Interviewer: The target is the RNA 2',3'-cyclic phosphodiesterase of a Bacillota bacterium.

Target sequence: MMRLKMIRAFLALELPAPIQRNLRLLQEEFSFLAREIKWVEEANLHVTLHFLGSIPAGEVERVCACAAGVAREMGPFTVEIGGLGVFPPHGKTRVFWAGIGRGKEELRKLYTNLGTSLARAGFALESRPYTPHVTLGRFRQPPVAAARLQSAIKQREEATFGSFTAREIALFESILTPGGPIYRVLQQCQLGK

Starting nanobody, numbered sequentially: QVQLVEYGGGSVQAGGYLRLSCVASGSIDRLYEMGWYRQAPGKERELVASITRDGSTYYADSVKGRFTISRDNAKNTVYLQMNSLKPEDTAVYYCAANRRFSPYMDYWGQGTQVTVSS

Modelled complex:
Amino acid sequence: MMRLKMIRAFLALELPAPIQRNLRLLQEEFSFLAREIKWVEEANLHVTLHFLGSIPAGEVERVCACAAGVAREMGPFTVEIGGLGVFPPHGKTRVFWAGIGRGKEELRKLYTNLGTSLARAGFALESRPYTPHVTLGRFRQPPVAAARLQSAIKQREEATFGSFTAREIALFESILTPGGPIYRVLQQCQLGK
Amino acid sequence: QVQLVEYGGGSVQAGGYLRLSCVASGSIDRLYEMGWYRQAPGKERELVASITRDGSTYYADSVKGRFTISRDNAKNTVYLQMNSLKPEDTAVYYCAANRRFSPYMDYWGQGTQVTVSS
């Protein structure tokens, strides 16, 4: 029996390069975290919709069909990136993020509709509540300057890092390399009219 | 900090109507999105409708065309007009609100019971 090729896949919105650059500059303002945090590389910054985990490469067409069907039913919409925070909001800090303002409702609708379509197609998905965000970095250990971090987050709770029109959903493959993950676009599904 | 209080729940016959209101008080200048969730016995809490400060609305498919959300910023109040009520609309209805960039609904009311008899 042939061994199935597995890929790590996720559905997301790509961010325009200028917004990725703004977020990179923001990461640099938080360099006091450098020993505790692994930063998401500028080119890898995105808004996740669904993490699919490890799936057979032969399933890519079925995932794309689900995403295309959902995308056709929604038009392009504005996404505003702003504000900062951590996950979990209390306890051991694991993720540092930039938030979503305008476009949050559309992202929640995409998430729900994609989840329904994927579940009907037999894909297993997480049941956690969807929390729209852009991951800026993941902590390897708790931040040493935790009070400084919380103060800096509060100072920027209304700051904006740009906005863009979302026009497509992308299916990505995540490829682990010695230098870190590389994200490859497998398919783009245009939002309808 | 922020308190949300629901009004207007009660019992009604199928086909009837109710109007819920949610009054926000406290440090409300930063609130951006307000809305209504509901939870029927034995079921997960679900978003029913929401409205942003600038008037953008969302409705769950199960209530589209029957429910209308509106907002009076001067009174810091959000309303849910519920028409053509069905027994399956029976639930505790919760007001919720968040700040602009929060990924969560940061604030919740205590809830108000809505019961629709067949």

Designer: Every structure and outcome here is computed, with no binding measured experimentally.

Interviewer: What does R100→S do in the binder's CDR3?

Designer: Predicted affinity decreases sharply. R100 forms a salt bridge with the target's E80 and a backbone hydrogen bond to its K104. Serine is short and neutral, and the candidate finds no reliable pose, perhaps because the charge pair is gone.

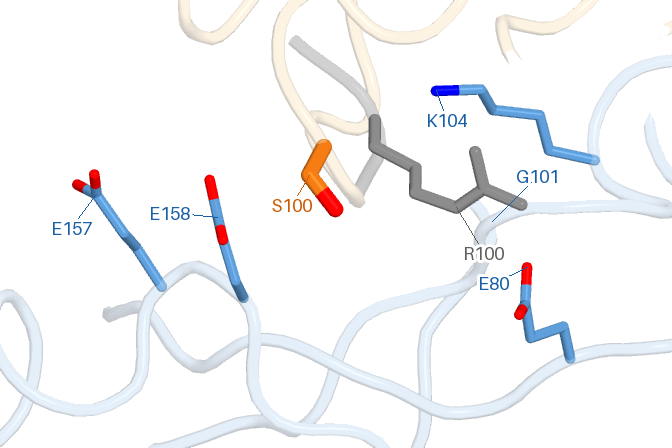
R100→S near the target's E80 and K104, with the old side chain gray, the new one orange and target residues blue. Here and below, any dashes link polar atoms that lie close in one sampled model; the text goes by what most predictions agree on, which may be fewer bonds.

Interviewer: And its neighbor, F101→T?

Designer: That is predicted to be very damaging. The ring lies against a glycine-rich strand surface, including the target's G82, G83, G99, I100 and G101. Glycines leave backbone exposed for a flat ring to cover, which threonine probably cannot do. No dependable complex emerges.

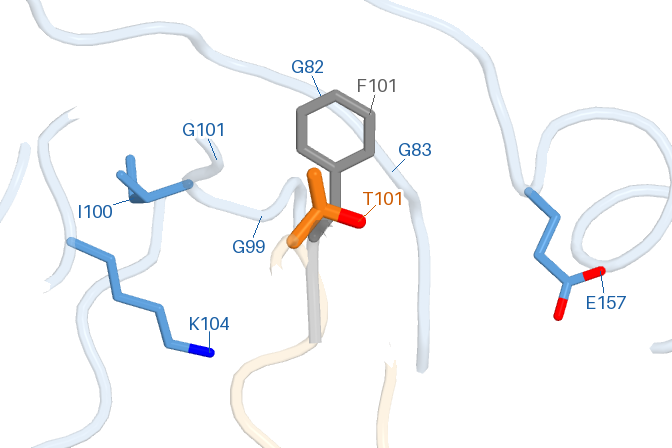
F101→T beside the target's G82, G83, G99, I100 and G101.

Interviewer: What about E33→R in CDR1?

Designer: It is predicted to be tolerated. E33 pairs with the target's R108 but sits near its like-charged E105. Arginine pairs with E105 and hydrogen-bonds to the target's G101 backbone, but approaches the positive K104. Each charge meets both attraction and repulsion, which may explain the tie. The parent keeps E33.

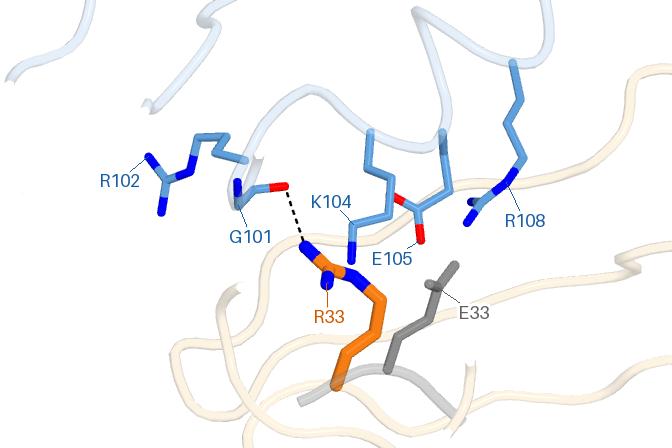
E33→R with the target's G101, K104, E105 and R108.

Interviewer: How does F101→V fare?

Designer: The modelled interface deteriorates badly, leaving no trustworthy pose. Valine is hydrophobic but small and branched, so hydrophobicity alone seems unable to replace the ring on the glycine patch.

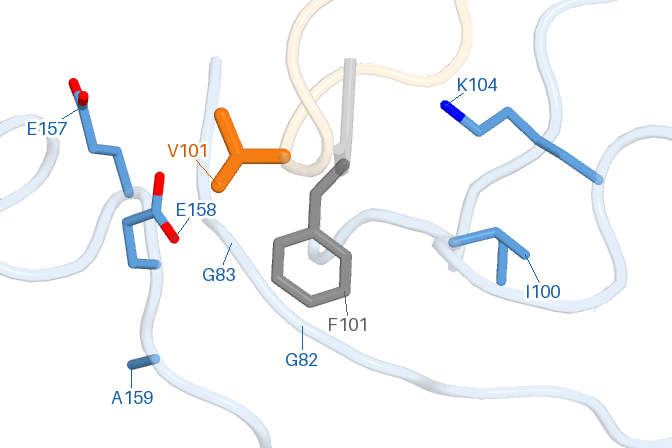
F101→V, laid onto the parent's pose, near the target's G82, G83 and I100.

Interviewer: Further along CDR3, P103→D?

Designer: This candidate is expected to be a much weaker binder. Proline rests against the target's F87, W97 and T131. With aspartate the pose is uncertain, plausibly because a charge is costly to bury beside aromatic rings.

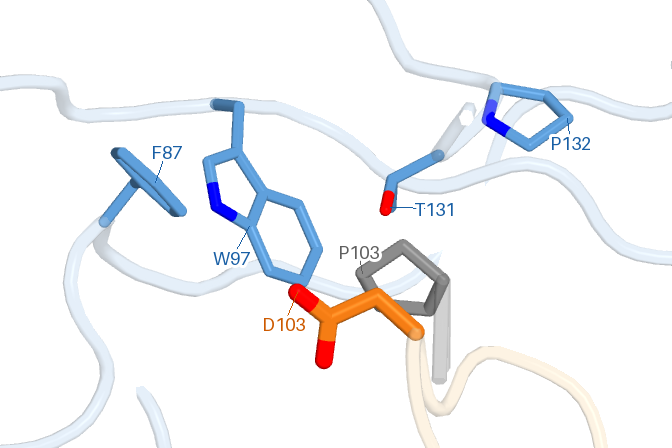
P103→D by the target's F87, W97 and T131.

Interviewer: What happens with Y58→F in CDR2?

Designer: Predicted affinity increases, and this becomes the parent. Tyrosine packs against the target's K109, while phenylalanine also reaches E105 and R108 on the same helix. Losing the hydroxyl may let the ring settle along their side-chain carbons. The binder's E33 also gains a salt bridge to the target's K104, and framework L47 meets its R108.

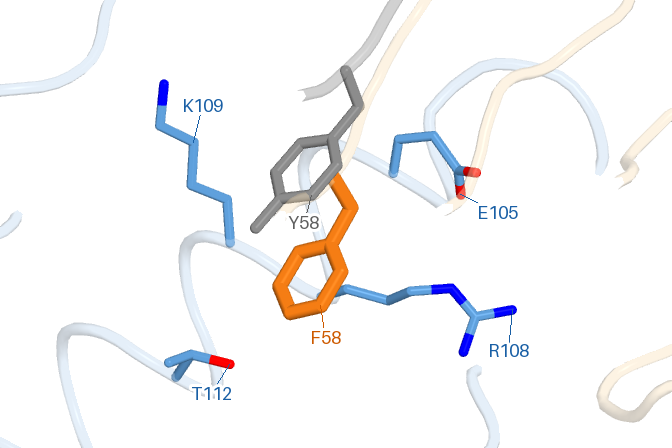
Y58→F with the target's E105, R108 and K109.

Interviewer: And P103→Q on that parent?

Designer: The modelled interaction is about as strong as before. Glutamine keeps contact with the target's W97 and T131, trades F87 for G99, and hydrogen-bonds to the I100 backbone. The binder's F101 loses some packing, which may offset those gains. The edit is not kept.

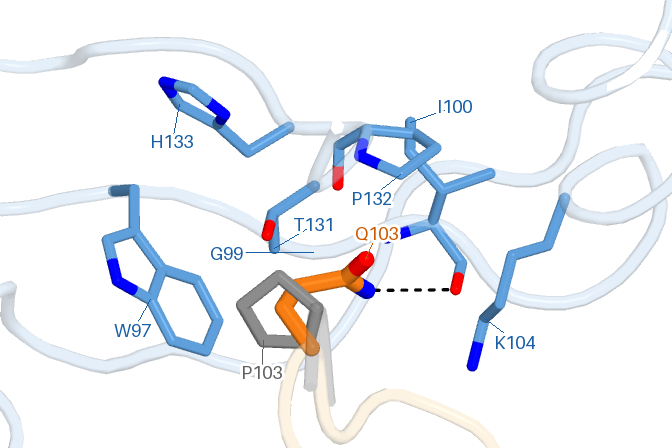
P103→Q among the target's W97, G99, I100 and T131.

Interviewer: What does Y104→I do in CDR3?

Designer: The modelled interaction gets weaker. Tyrosine leans on the target's F87 and P89, whereas isoleucine only grazes its R108 and T131. The binder's Y32, L47 and S50 lose contacts too, so the cost may extend beyond this position. Tyrosine stays.

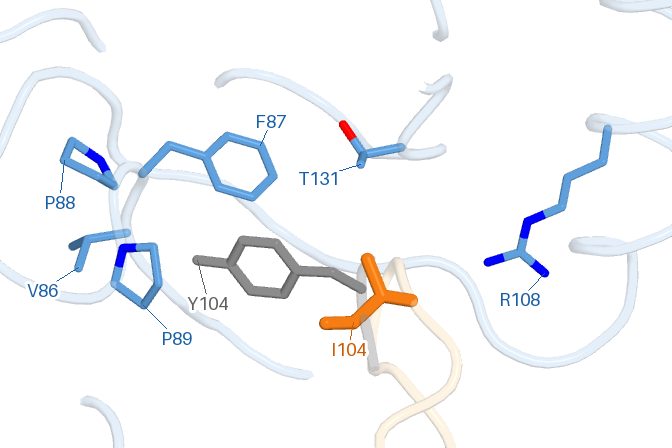
Y104→I near the target's F87, P89, R108 and T131.

Interviewer: How about P103→L?

Designer: The modelled interface improves, and leucine is carried forward. It still touches the target's W97 and T131, and reaches H133 in place of F87. A larger nonpolar side chain probably fills this aromatic site better. The binder's R30 and S50 also gain polar contacts, but they do so with glutamine too, so those alone are unlikely to explain it.

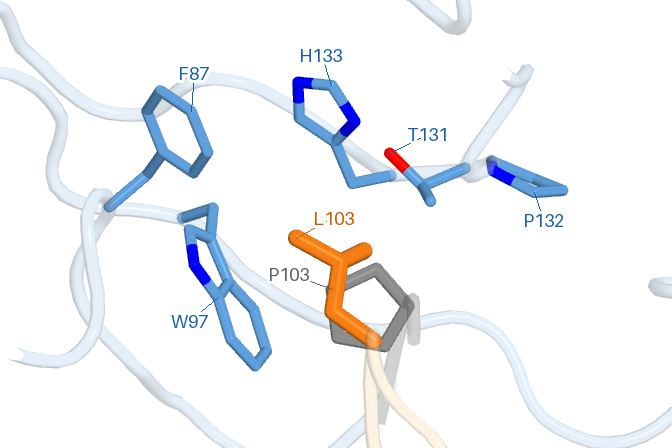
P103→L with the target's F87, W97, T131 and H133.

Interviewer: What comes of R30→P/Y32→H/R99→N, spanning CDR1 and CDR3?

Designer: Predicted affinity falls steeply, and no convincing pose remains. In the parent, R30 forms salt bridges with the target's E157 and E158, R99 pairs with E157, and Y32 rests on the target's G101. Removing both positive charges facing that acidic loop is a plausible cause, but the edits cannot be judged separately.

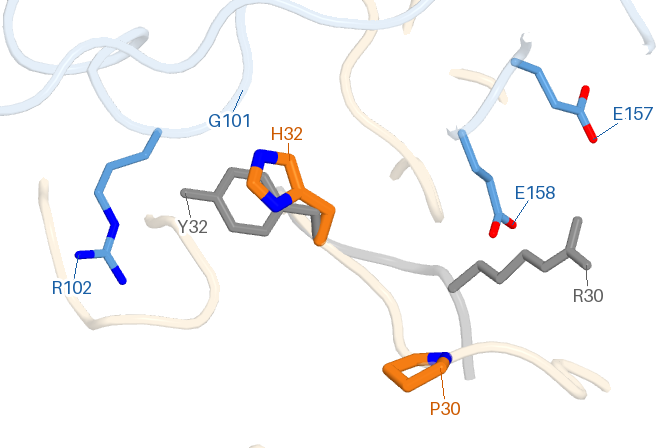
R30→P/Y32→H, laid onto the parent's pose, near the target's G101, E157 and E158.

Interviewer: And I51→P/D54→T/T57→M in CDR2?

Designer: The combination is predicted to be severely damaging. In the parent, I51 brushes the target's E105, D54 pairs with its R102, and T57 makes a backbone hydrogen bond to its K109. The candidate cannot be placed reliably. Proline might distort the strand leading into the loop, though no edit is isolated.

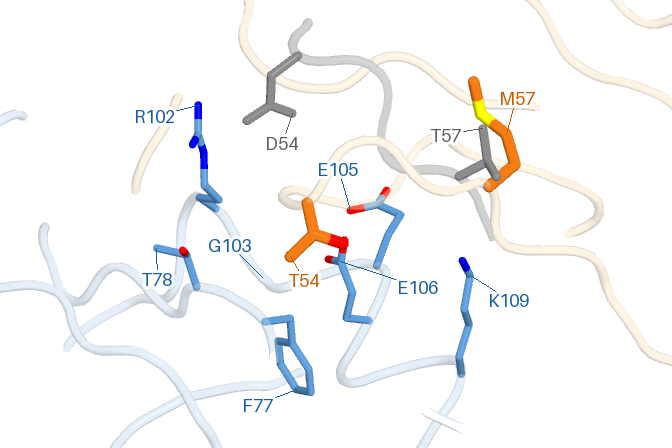
D54→T/T57→M, laid onto the parent's pose, near the target's R102, E105 and K109.

Interviewer: What about T52→N/D54→E/Y104→L?

Designer: This is expected to be a stronger binder, and all three edits enter the parent. N52 hydrogen-bonds to the target's E105, where threonine simply packed. E54 gives up the salt bridge to the target's R102, and L104 only lightly touches its F87 and T131, while the binder's L103 picks up F87. The new hydrogen bond and repacking may outweigh the losses, but no single edit can take the credit.

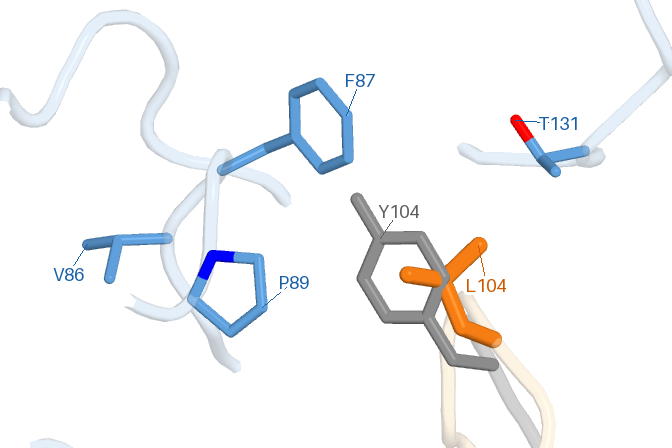
Y104→L near the target's F87, P89 and T131.

Interviewer: Back in CDR3, R100→K?

Designer: Predicted affinity is essentially unchanged. Lysine preserves the salt bridge to the target's E80 and adds packing on its G101, suggesting that either long, positive side chain will serve. The parent retains arginine.

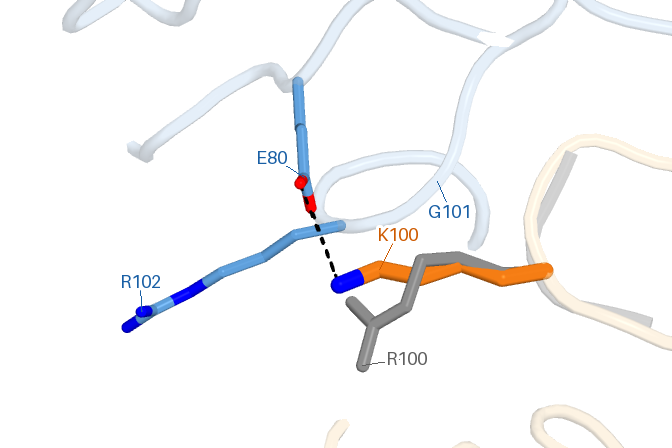
R100→K with the target's E80 and G101.

Interviewer: How does R30→T/Y32→R/R100→F turn out?

Designer: The modelled interaction gets far weaker. T30 loses the salt bridges to the target's E157 and E158, R32 loses tyrosine's packing on its G101 and R102, and F100 merely skims its E157 instead of pairing with E80. The lost charge pairs probably matter, though their shares are unknown.

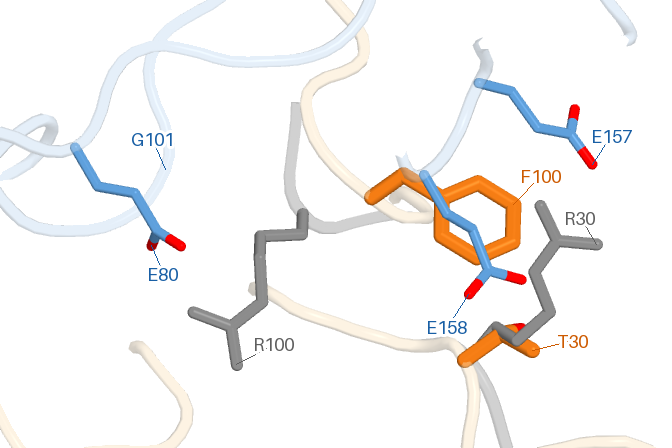
R30→T/R100→F near the target's E80, E157 and E158.

Interviewer: And F101→N?

Designer: The modelled interface deteriorates greatly. Asparagine still touches the target's G82, G99 and I100 and hydrogen-bonds to its G101 backbone, but loses the packing on E80, I81 and G83. As with threonine and valine, a smaller side chain apparently covers too little of this surface.

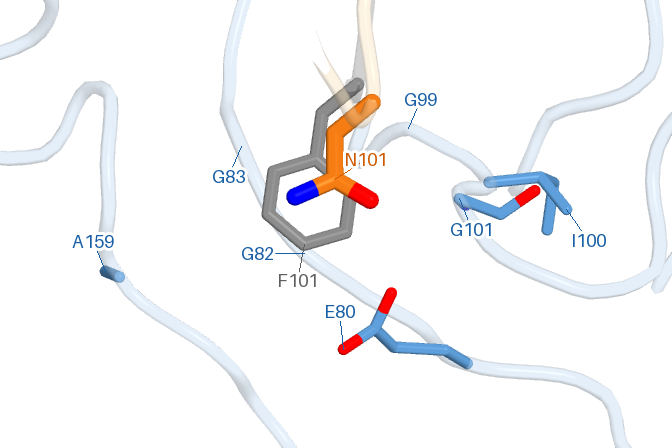
F101→N over the target's G82, G83, G99, I100 and G101.

Interviewer: What does R100→N do?

Designer: It is expected to make a weaker binder. The salt bridge to the target's E80 gives way to glancing contacts with E80, G101, R102 and E157. Alongside serine and lysine, this suggests that the position needs positive charge and reach.

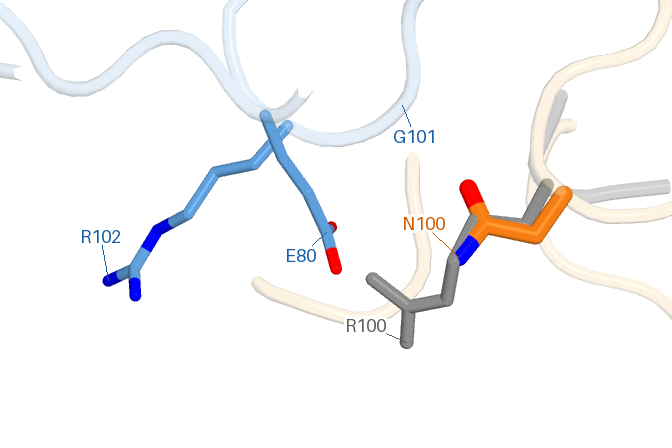
R100→N beside the target's E80, G101 and R102.

Interviewer: Which design comes out best overall?

Designer: The one carrying T52→N/D54→E/Y58→F/P103→L/Y104→L. It is expected to be a much stronger binder than the starting nanobody, and its interface is modelled with confidence.

Final sequence: QVQLVEYGGGSVQAGGYLRLSCVASGSIDRLYEMGWYRQAPGKERELVASINREGSTFYADSVKGRFTISRDNAKNTVYLQMNSLKPEDTAVYYCAANRRFSLLMDYWGQGTQVTVSS

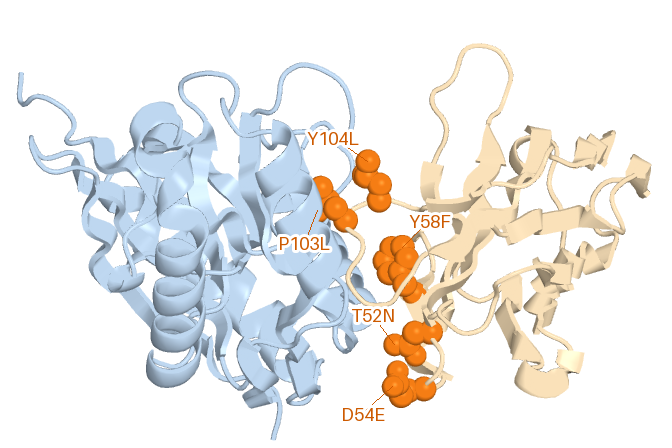
The whole final complex, with the target pale blue, the binder pale orange and side chains that differ from the start as orange spheres.

Interviewer: So what does this target want from a binder?

Designer: The predictions favor a CDR3 with phenylalanine at 101 covering the glycine-rich strands, arginine or lysine at 100 facing the target's E80, and leucine at 103 against its F87, W97, T131 and H133. They also favor phenylalanine at binder position 58 along the helix bearing E105, R108 and K109. The binder's R30 and R99 facing the acidic loop, its Y32, and its N52 bonding to the target's E105 look useful, although they are only changed in combinations. Binder position 33 accepts glutamate or arginine.

The predictions argue against small side chains at binder position 101, neutral ones at 100, aspartate at 103 and isoleucine at 104, where leucine is supported only as part of a combined change.